User: The target is a MEKHLA domain-containing protein from an Actinomycetota bacterium.

Target sequence: MSRVDLIKELLDSYAVRLGHELIARTGDHVEDARLLDALEAVVLAHDGAADPVFTYANEAAAALWKTTVNQLVGMPSRLSAAPEHRDARASALGAALATGVVLDYSGERQALDGSRFVIHNATLWTFVNGPGQAATFIDWSPAAV

Starting minibinder: RLSEEEAEEIFQRLGELFLLIYKQGDREAYDAFLELINSLNLDDFDEEDQERLKRVVKYFFVQFGERFGDDREFELRRR

In silico complex, binder last:
């Protein structure tokens, strides 16, 4: 599956699951992919395997996790969360797998430099035409000490 | 055979139980999930929802089975 085809499925599935578009689509899948890459909201997707691997990340995600898109894509997605919070993340992914969507999800994450933050009001959704899942959010805060 | 609405209600319930495993952090939510899937009959679902249910159940055991000491293979019931 090409990167553009993956992004198209991500966007199509969001529209099906949420009933509205994540981005204002242009009619050009290449330009839509560019808009998603540059979107202010964090967007991540994984392959839906039992131990999922990231298949997409936008620039906002790379910045927040203190890394690059190339480092995120191919990484086990559980490593985006601190070890003690991975079960909570797995529960949320399972809920989205069962229902298609989880709204207003919050959870603690860990960037690759070790810093911790809490994501707020995240939307998780499951792809319609494939096993993948994705997440998006705008809000986060540094983890309390 | 379940209606679309009845099948969706079951999937919503499974989703709720997933979230409770974390929030309650305990065996009770895990056991409730087990109890629910043990009560289901796969033939009551249409072909698409059968595959969906199988994915959900497989994910549940891969993610949580070892933590709660469950090493048995699980198979959904058929009539």
């Amino acid at each position: 599956m090409s990167r553009v085809d993956l992004i198209k499925e991500l966007l199509d599935s969001y529209a099906v699951r949420l009933g509205h578009e994540l981005i204002a689509r242009t009619g050009d899948h290449v330009e839509d992919a560019r808009l998603l890459d540059a979107l202010e909201a964090v967007v991540l997707a994984h392959d839906g395997a039992a131990d999922p691997v990231f298949t997409y990340a936008n620039e906002a995600a790379a910045a927040l996790w203190k890394t690059t898109v190339n480092q995120l894509v191919g990484m086990p997605s559980r490593l985006s969360a601190a070890p003690e919070h991975r079960d909570a993340r797995a529960s949320a992914l399972g809920a989205a797998l069962a229902t298609g969507v989880v709204l207003d999800y919050s959870g603690e994450r860990q960037a690759l430099d070790g810093s911790r933050f809490v994501i707020h009001n995240a939307t998780l959704w499951t792809f319609v035409n494939g096993p993948g899942q994705a997440a998006t959010f705008i809000d986060w805060s540094p983890a309390a000490v | 055979r379940l209606s679309e609405e009845e099948a969706e209600e079951i999937f919503q319930r499974l989703g709720e139980l997933f979230l409770l495993i974390y929030k309650q952090g305990d065996r009770e939510a895990y056991d409730a999930f087990l109890e629910l899937i043990n009560s289901l009959n796969l033939d009551d679902f249409d072909e698409e929802d059968q595959e969906r249910l199988k994915r959900v159940v497989k994910y549940f055991f891969v993610q949580f089975g070892e933590r709660f000491g469950d090493d048995r293979e699980f198979e959904l019931r058929r009539r």

All structures and effects here are computed predictions, and none is confirmed by experiment.

What does F18→L do in the binder's first helix?

Expert: It ranks far worse. F18 lies against target G94, A95 and A98, with a backbone hydrogen bond to S91. With leucine, no reliable pose emerges, perhaps because the smaller side chain covers too little of this flat surface. The start remains the incumbent, the best design so far.

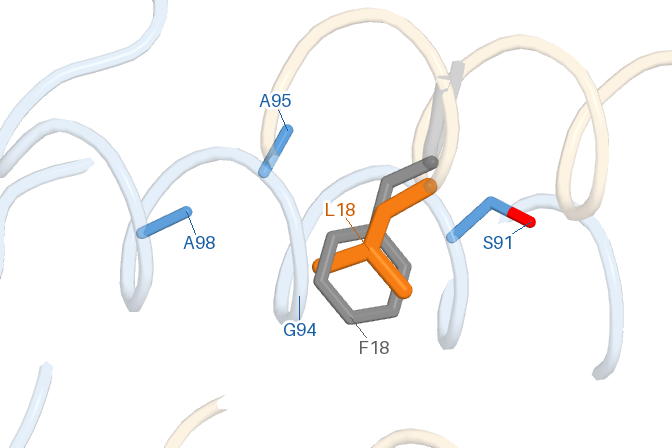
F18→L overlaid on the starting pose, with the old side chain gray, the new one orange, and target S91, G94, A95 and A98 blue. In every panel, a dashed line is a polar contact in that particular model; the text follows the consensus of the predictions, so the two can differ.

User: What about E8→S, F11→N, L19→M and R67→K?

Expert: They are expected to hurt badly. Binder E8 and F11 only graze the target, L19 rests on target A95, and R67 forms a salt bridge with target D87. The variant has no dependable placement, and no single substitution can be blamed.

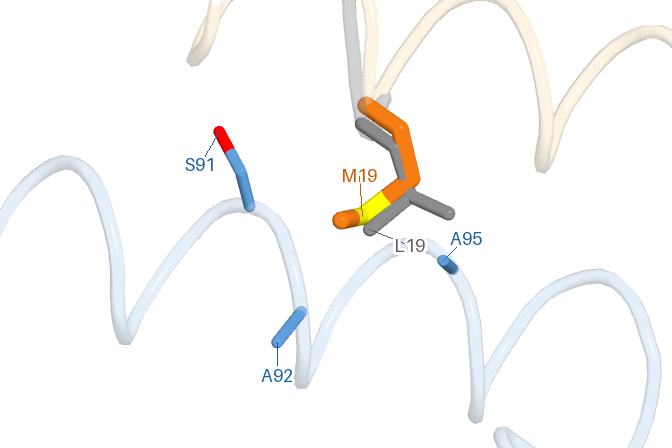
L19→M near target S91, A92 and A95.

User: And F18→L with L19→F and Y22→G?

Expert: This variant ranks better and becomes the incumbent. L18 keeps the contacts with target S91 and G94, while F19 spreads across target A92, A95 and Y105. Position 22 trades tyrosine packing on target A88 and S91 for a backbone hydrogen bond to S91. Since F18→L hurts alone, its effect depends on its neighbors: the new ring may compensate, and glycine may allow a closer approach.

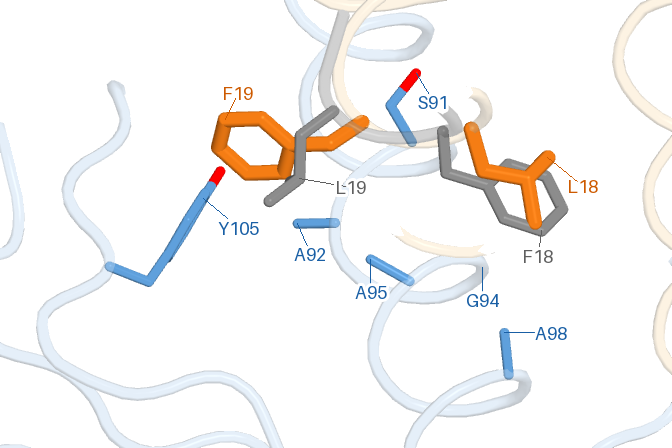
F18→L and L19→F beside target S91, A92, G94, A95, A98 and Y105.

User: How do E8→R, L14→V and K23→E fare?

Expert: They are predicted to weaken binding. Binder V14 and F11 gain packing on target A98, while R8 and E23 contribute little contact. However, F19 loses target A95 and Y59 loses target L93, which may outweigh the gains.

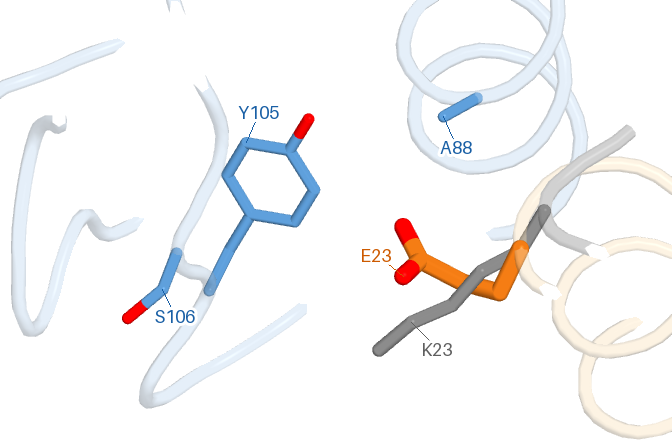
K23→E near target A88, Y105 and S106.

User: What happens with F11→L, V56→I and F64→L?

Expert: The variant ranks much worse. In the incumbent's third helix, V56 sits against target L97 and A98, and F64 against A90 and S91, while F11 is peripheral. No convincing complex forms, so although all three stay hydrophobic, shape probably matters too.

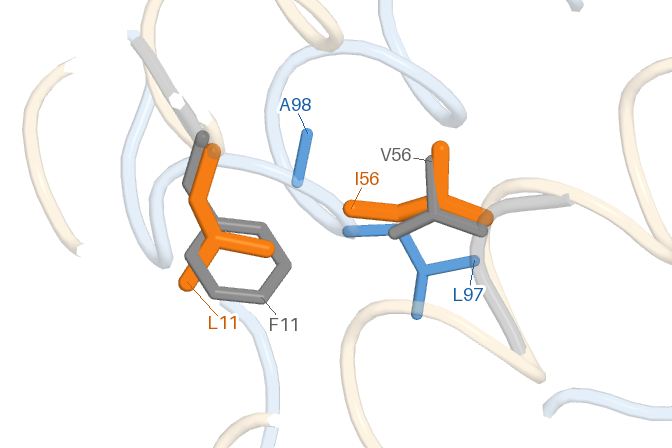
V56→I and F11→L overlaid on the incumbent's pose, by target L97 and A98.

User: And S3→T, K23→E, D49→N and Q63→N?

Expert: The ranking is about unchanged, so the incumbent stays. Binder positions 3 and 49 make no lasting contact, and 23 only skims the target. The shorter N63 loses glutamine's hydrogen bond to the target A50 backbone, suggesting that bond is dispensable here.

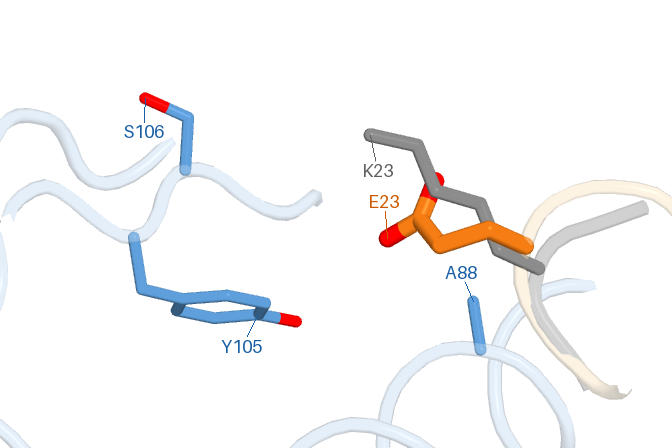
K23→E alongside target A88, Y105 and S106.

User: What does G22→D do alone?

Expert: It is expected to hurt greatly. Aspartate touches target A88, but the backbone bond to target S91 disappears, as does binder R55's bond to the target P131 backbone. The side chain may disturb the close fit, and its charge may be unwelcome near target D87.

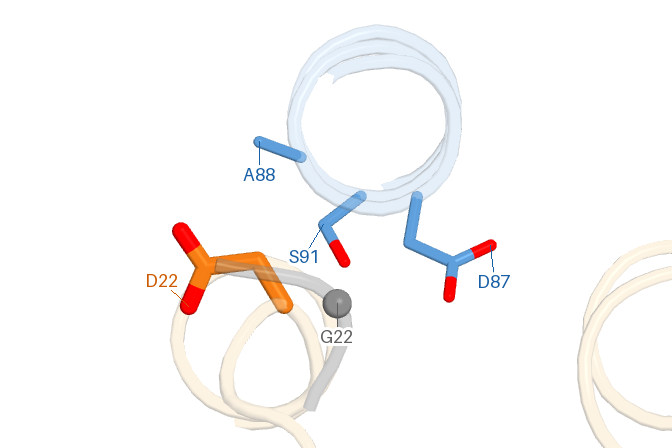
G22→D near target D87, A88 and S91.

User: And G15→D?

Expert: Binding is predicted to weaken sharply. Binder G15 lightly brushes target A95, A98 and T99, and aspartate leaves the pose uncertain. Burying a carboxylate against this mostly nonpolar patch is probably costly.

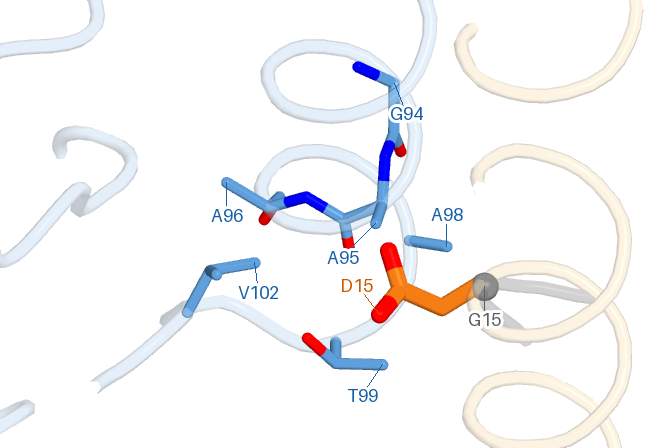
G15→D overlaid on the incumbent's pose, facing target A95, A98 and T99.

User: What about F11→M, L14→V, R52→M and R67→H?

Expert: Together they rank far worse. M11 gains target A98, V14 still only grazes it, and F64 gains target D87. But M52 swaps a hydrogen bond to the target A98 backbone for packing on L97, H67 loses the D87 salt bridge, and Y59 slips off target L93. The lost polar links are plausible causes, though neither is isolated.

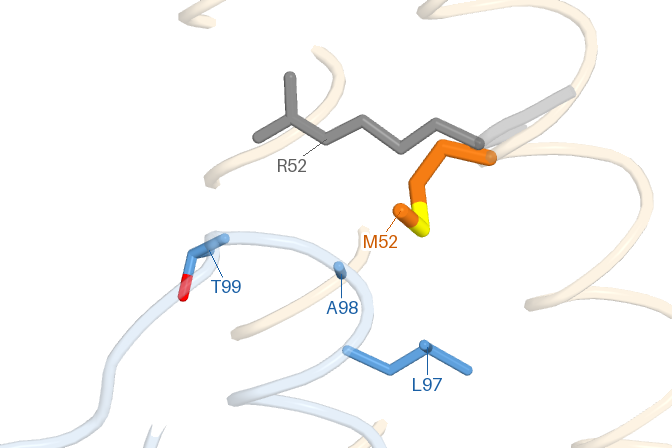
R52→M beside target L97, A98 and T99.

User: How do G15→L, F19→R, Y59→M and R67→E fare?

Expert: They are expected to hurt severely, and no trustworthy pose remains. Binder Y59 normally bonds to the target A90 backbone and covers A90, L93, G94 and L97. Methionine lacks its ring and hydroxyl, L15 may crowd the interface, R19 brings charge to a nonpolar patch, and E67 could repel target D87.

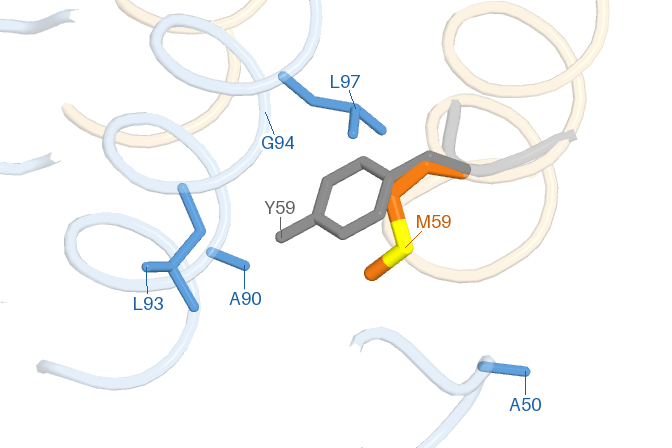
Y59→M overlaid on the incumbent's pose, among target A90, L93, G94 and L97.

User: And R1→S, I21→L, R67→K and R79→N?

Expert: These are predicted to strengthen binding, and all four carry into the new incumbent. K67 keeps the salt bridge to target D87 without arginine's packing, position 21 still just grazes target S91, and both chain ends stay clear of the target. The contacts do not explain the gain.

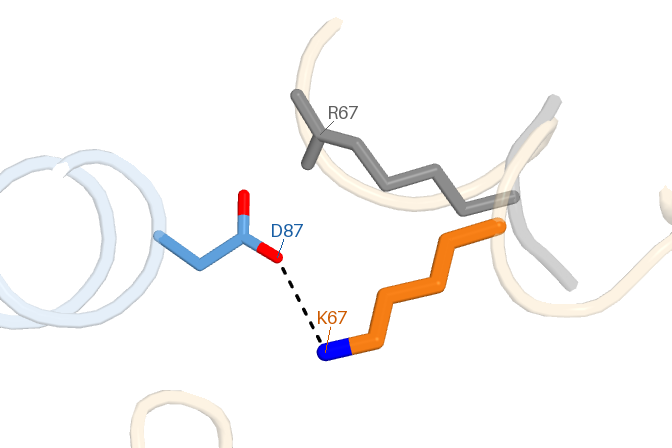
R67→K next to target D87.

User: What happens with F11→K, L21→N, F64→T and K67→V?

Expert: This variant ranks much worse and finds no reliable pose. Three hydrophobic binder residues turn polar, including F64, which lies on target A90 and S91, and valine cannot pair with target D87. Any of these could contribute.

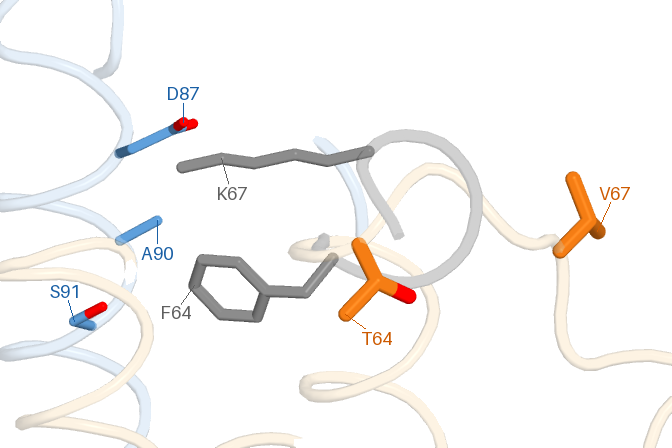
F64→T and K67→V overlaid on the incumbent's pose, near target D87, A90 and S91.

User: What does G15→A do?

Expert: It is expected to help, and becomes the incumbent. The added methyl settles on target A95, which glycine only brushes. Binder F11 gains target A98 and F19 gains V102, although Q63 and F64 lose their packing on target A90. Alanine probably fills a small nonpolar gap that aspartate does not suit, and it may also steady the helix.

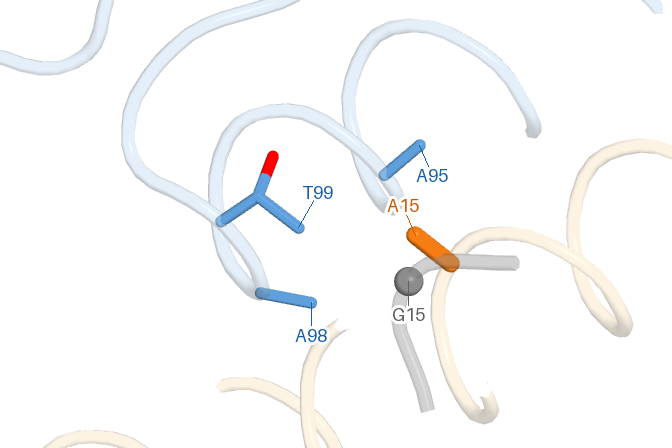
G15→A facing target A95, A98 and T99.

User: And Q12→Y, F19→Y, R55→M and Q63→F?

Expert: Binding is predicted to weaken greatly, with no dependable pose. The new side chains cannot reproduce R55's and Q63's hydrogen bonds to the backbones of target P131 and A50. Y19 also adds a hydroxyl by target A92, A95 and V102, and Y12 adds bulk near T99. Their separate effects are unknown.

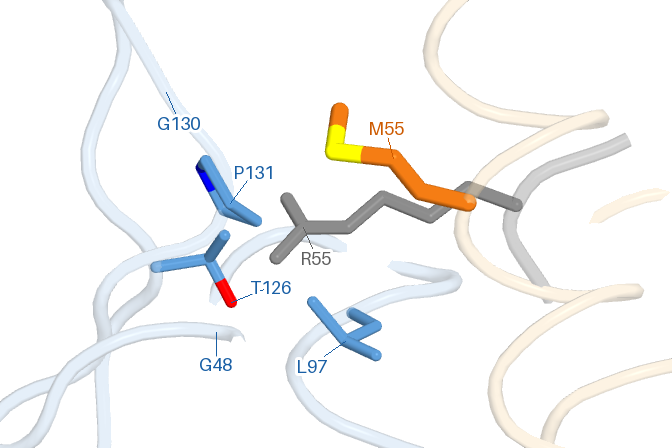
R55→M near target L97, T126, G130 and P131.

User: What about I37→V, E47→P and R77→K?

Expert: They make no appreciable difference to the ranking and are not kept. None of these binder positions holds a steady target contact before or after.

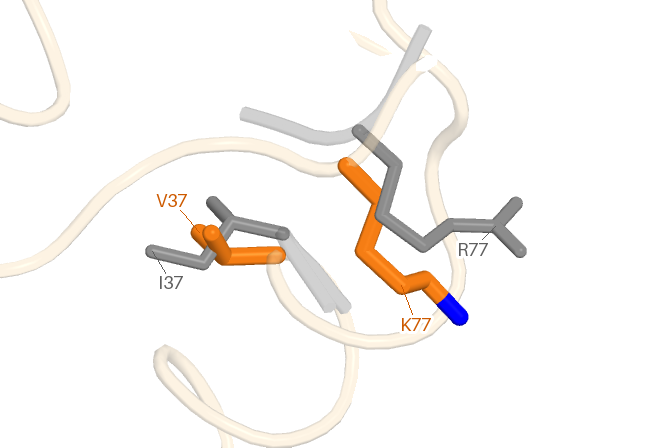
I37→V and R77→K, with no target residue near enough to draw.

User: How do L18→M, F19→Y, Y59→T and K67→R fare?

Expert: The variant ranks far worse. M18 and R67 preserve the earlier contacts, and Q63 regains target A90. But Y19 leaves target A92, A95 and V102, and T59 keeps only L97, losing the A90 hydrogen bond. Losing so much aromatic packing is the likeliest cause.

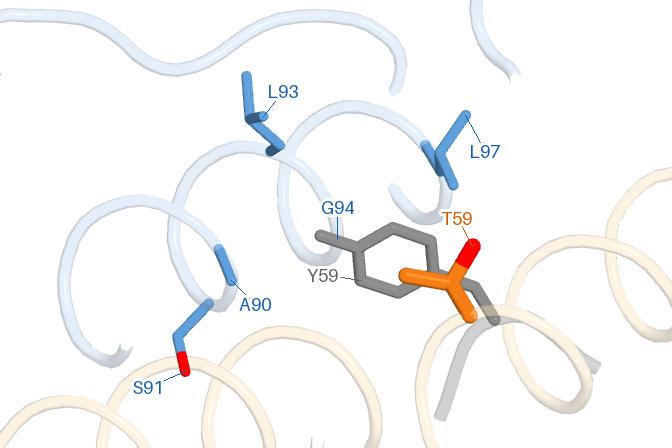
Y59→T beside target A90, L93, G94 and L97.

User: Which design is best overall, and what does this target want?

Expert: The G15→A incumbent ranks far better than the start and has a confidently predicted interface. It also carries R1→S, F18→L, L19→F, I21→L, Y22→G, R67→K and R79→N.

Final sequence: SLSEEEAEEIFQRLAELLFLLGKQGDREAYDAFLELINSLNLDDFDEEDQERLKRVVKYFFVQFGEKFGDDREFELRRN

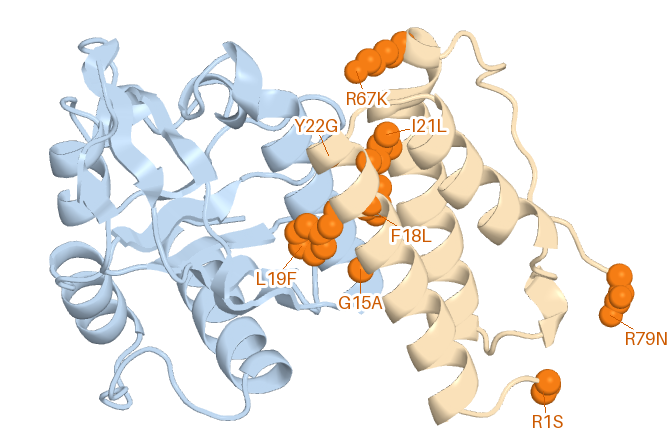
The final complex, with the target pale blue, the binder pale orange and the substituted side chains as orange spheres.

The predictions favor close, mostly nonpolar packing along the target helix from D87 to T99. On the binder's first helix, that means alanine at 15 against target A95, and L18, F19 and G22 as a set, with phenylalanine covering target A92, A95 and V102 and the backbone bonding to S91. F11 adds packing on target A98.

On the third helix, they favor keeping V56, the aromatic Y59 and F64, arginines at 52 and 55 for bonds to the target backbone, and lysine or arginine at 67 opposite target D87. That support comes from contacts and grouped substitutions, so it is less certain.

The clearest things to avoid are aspartate at 15 or 22, and leucine at 18 without its accompanying substitutions. Variants that put tyrosine or arginine at 19, or remove the ring at 59 or 64, also rank far worse, though always alongside other changes.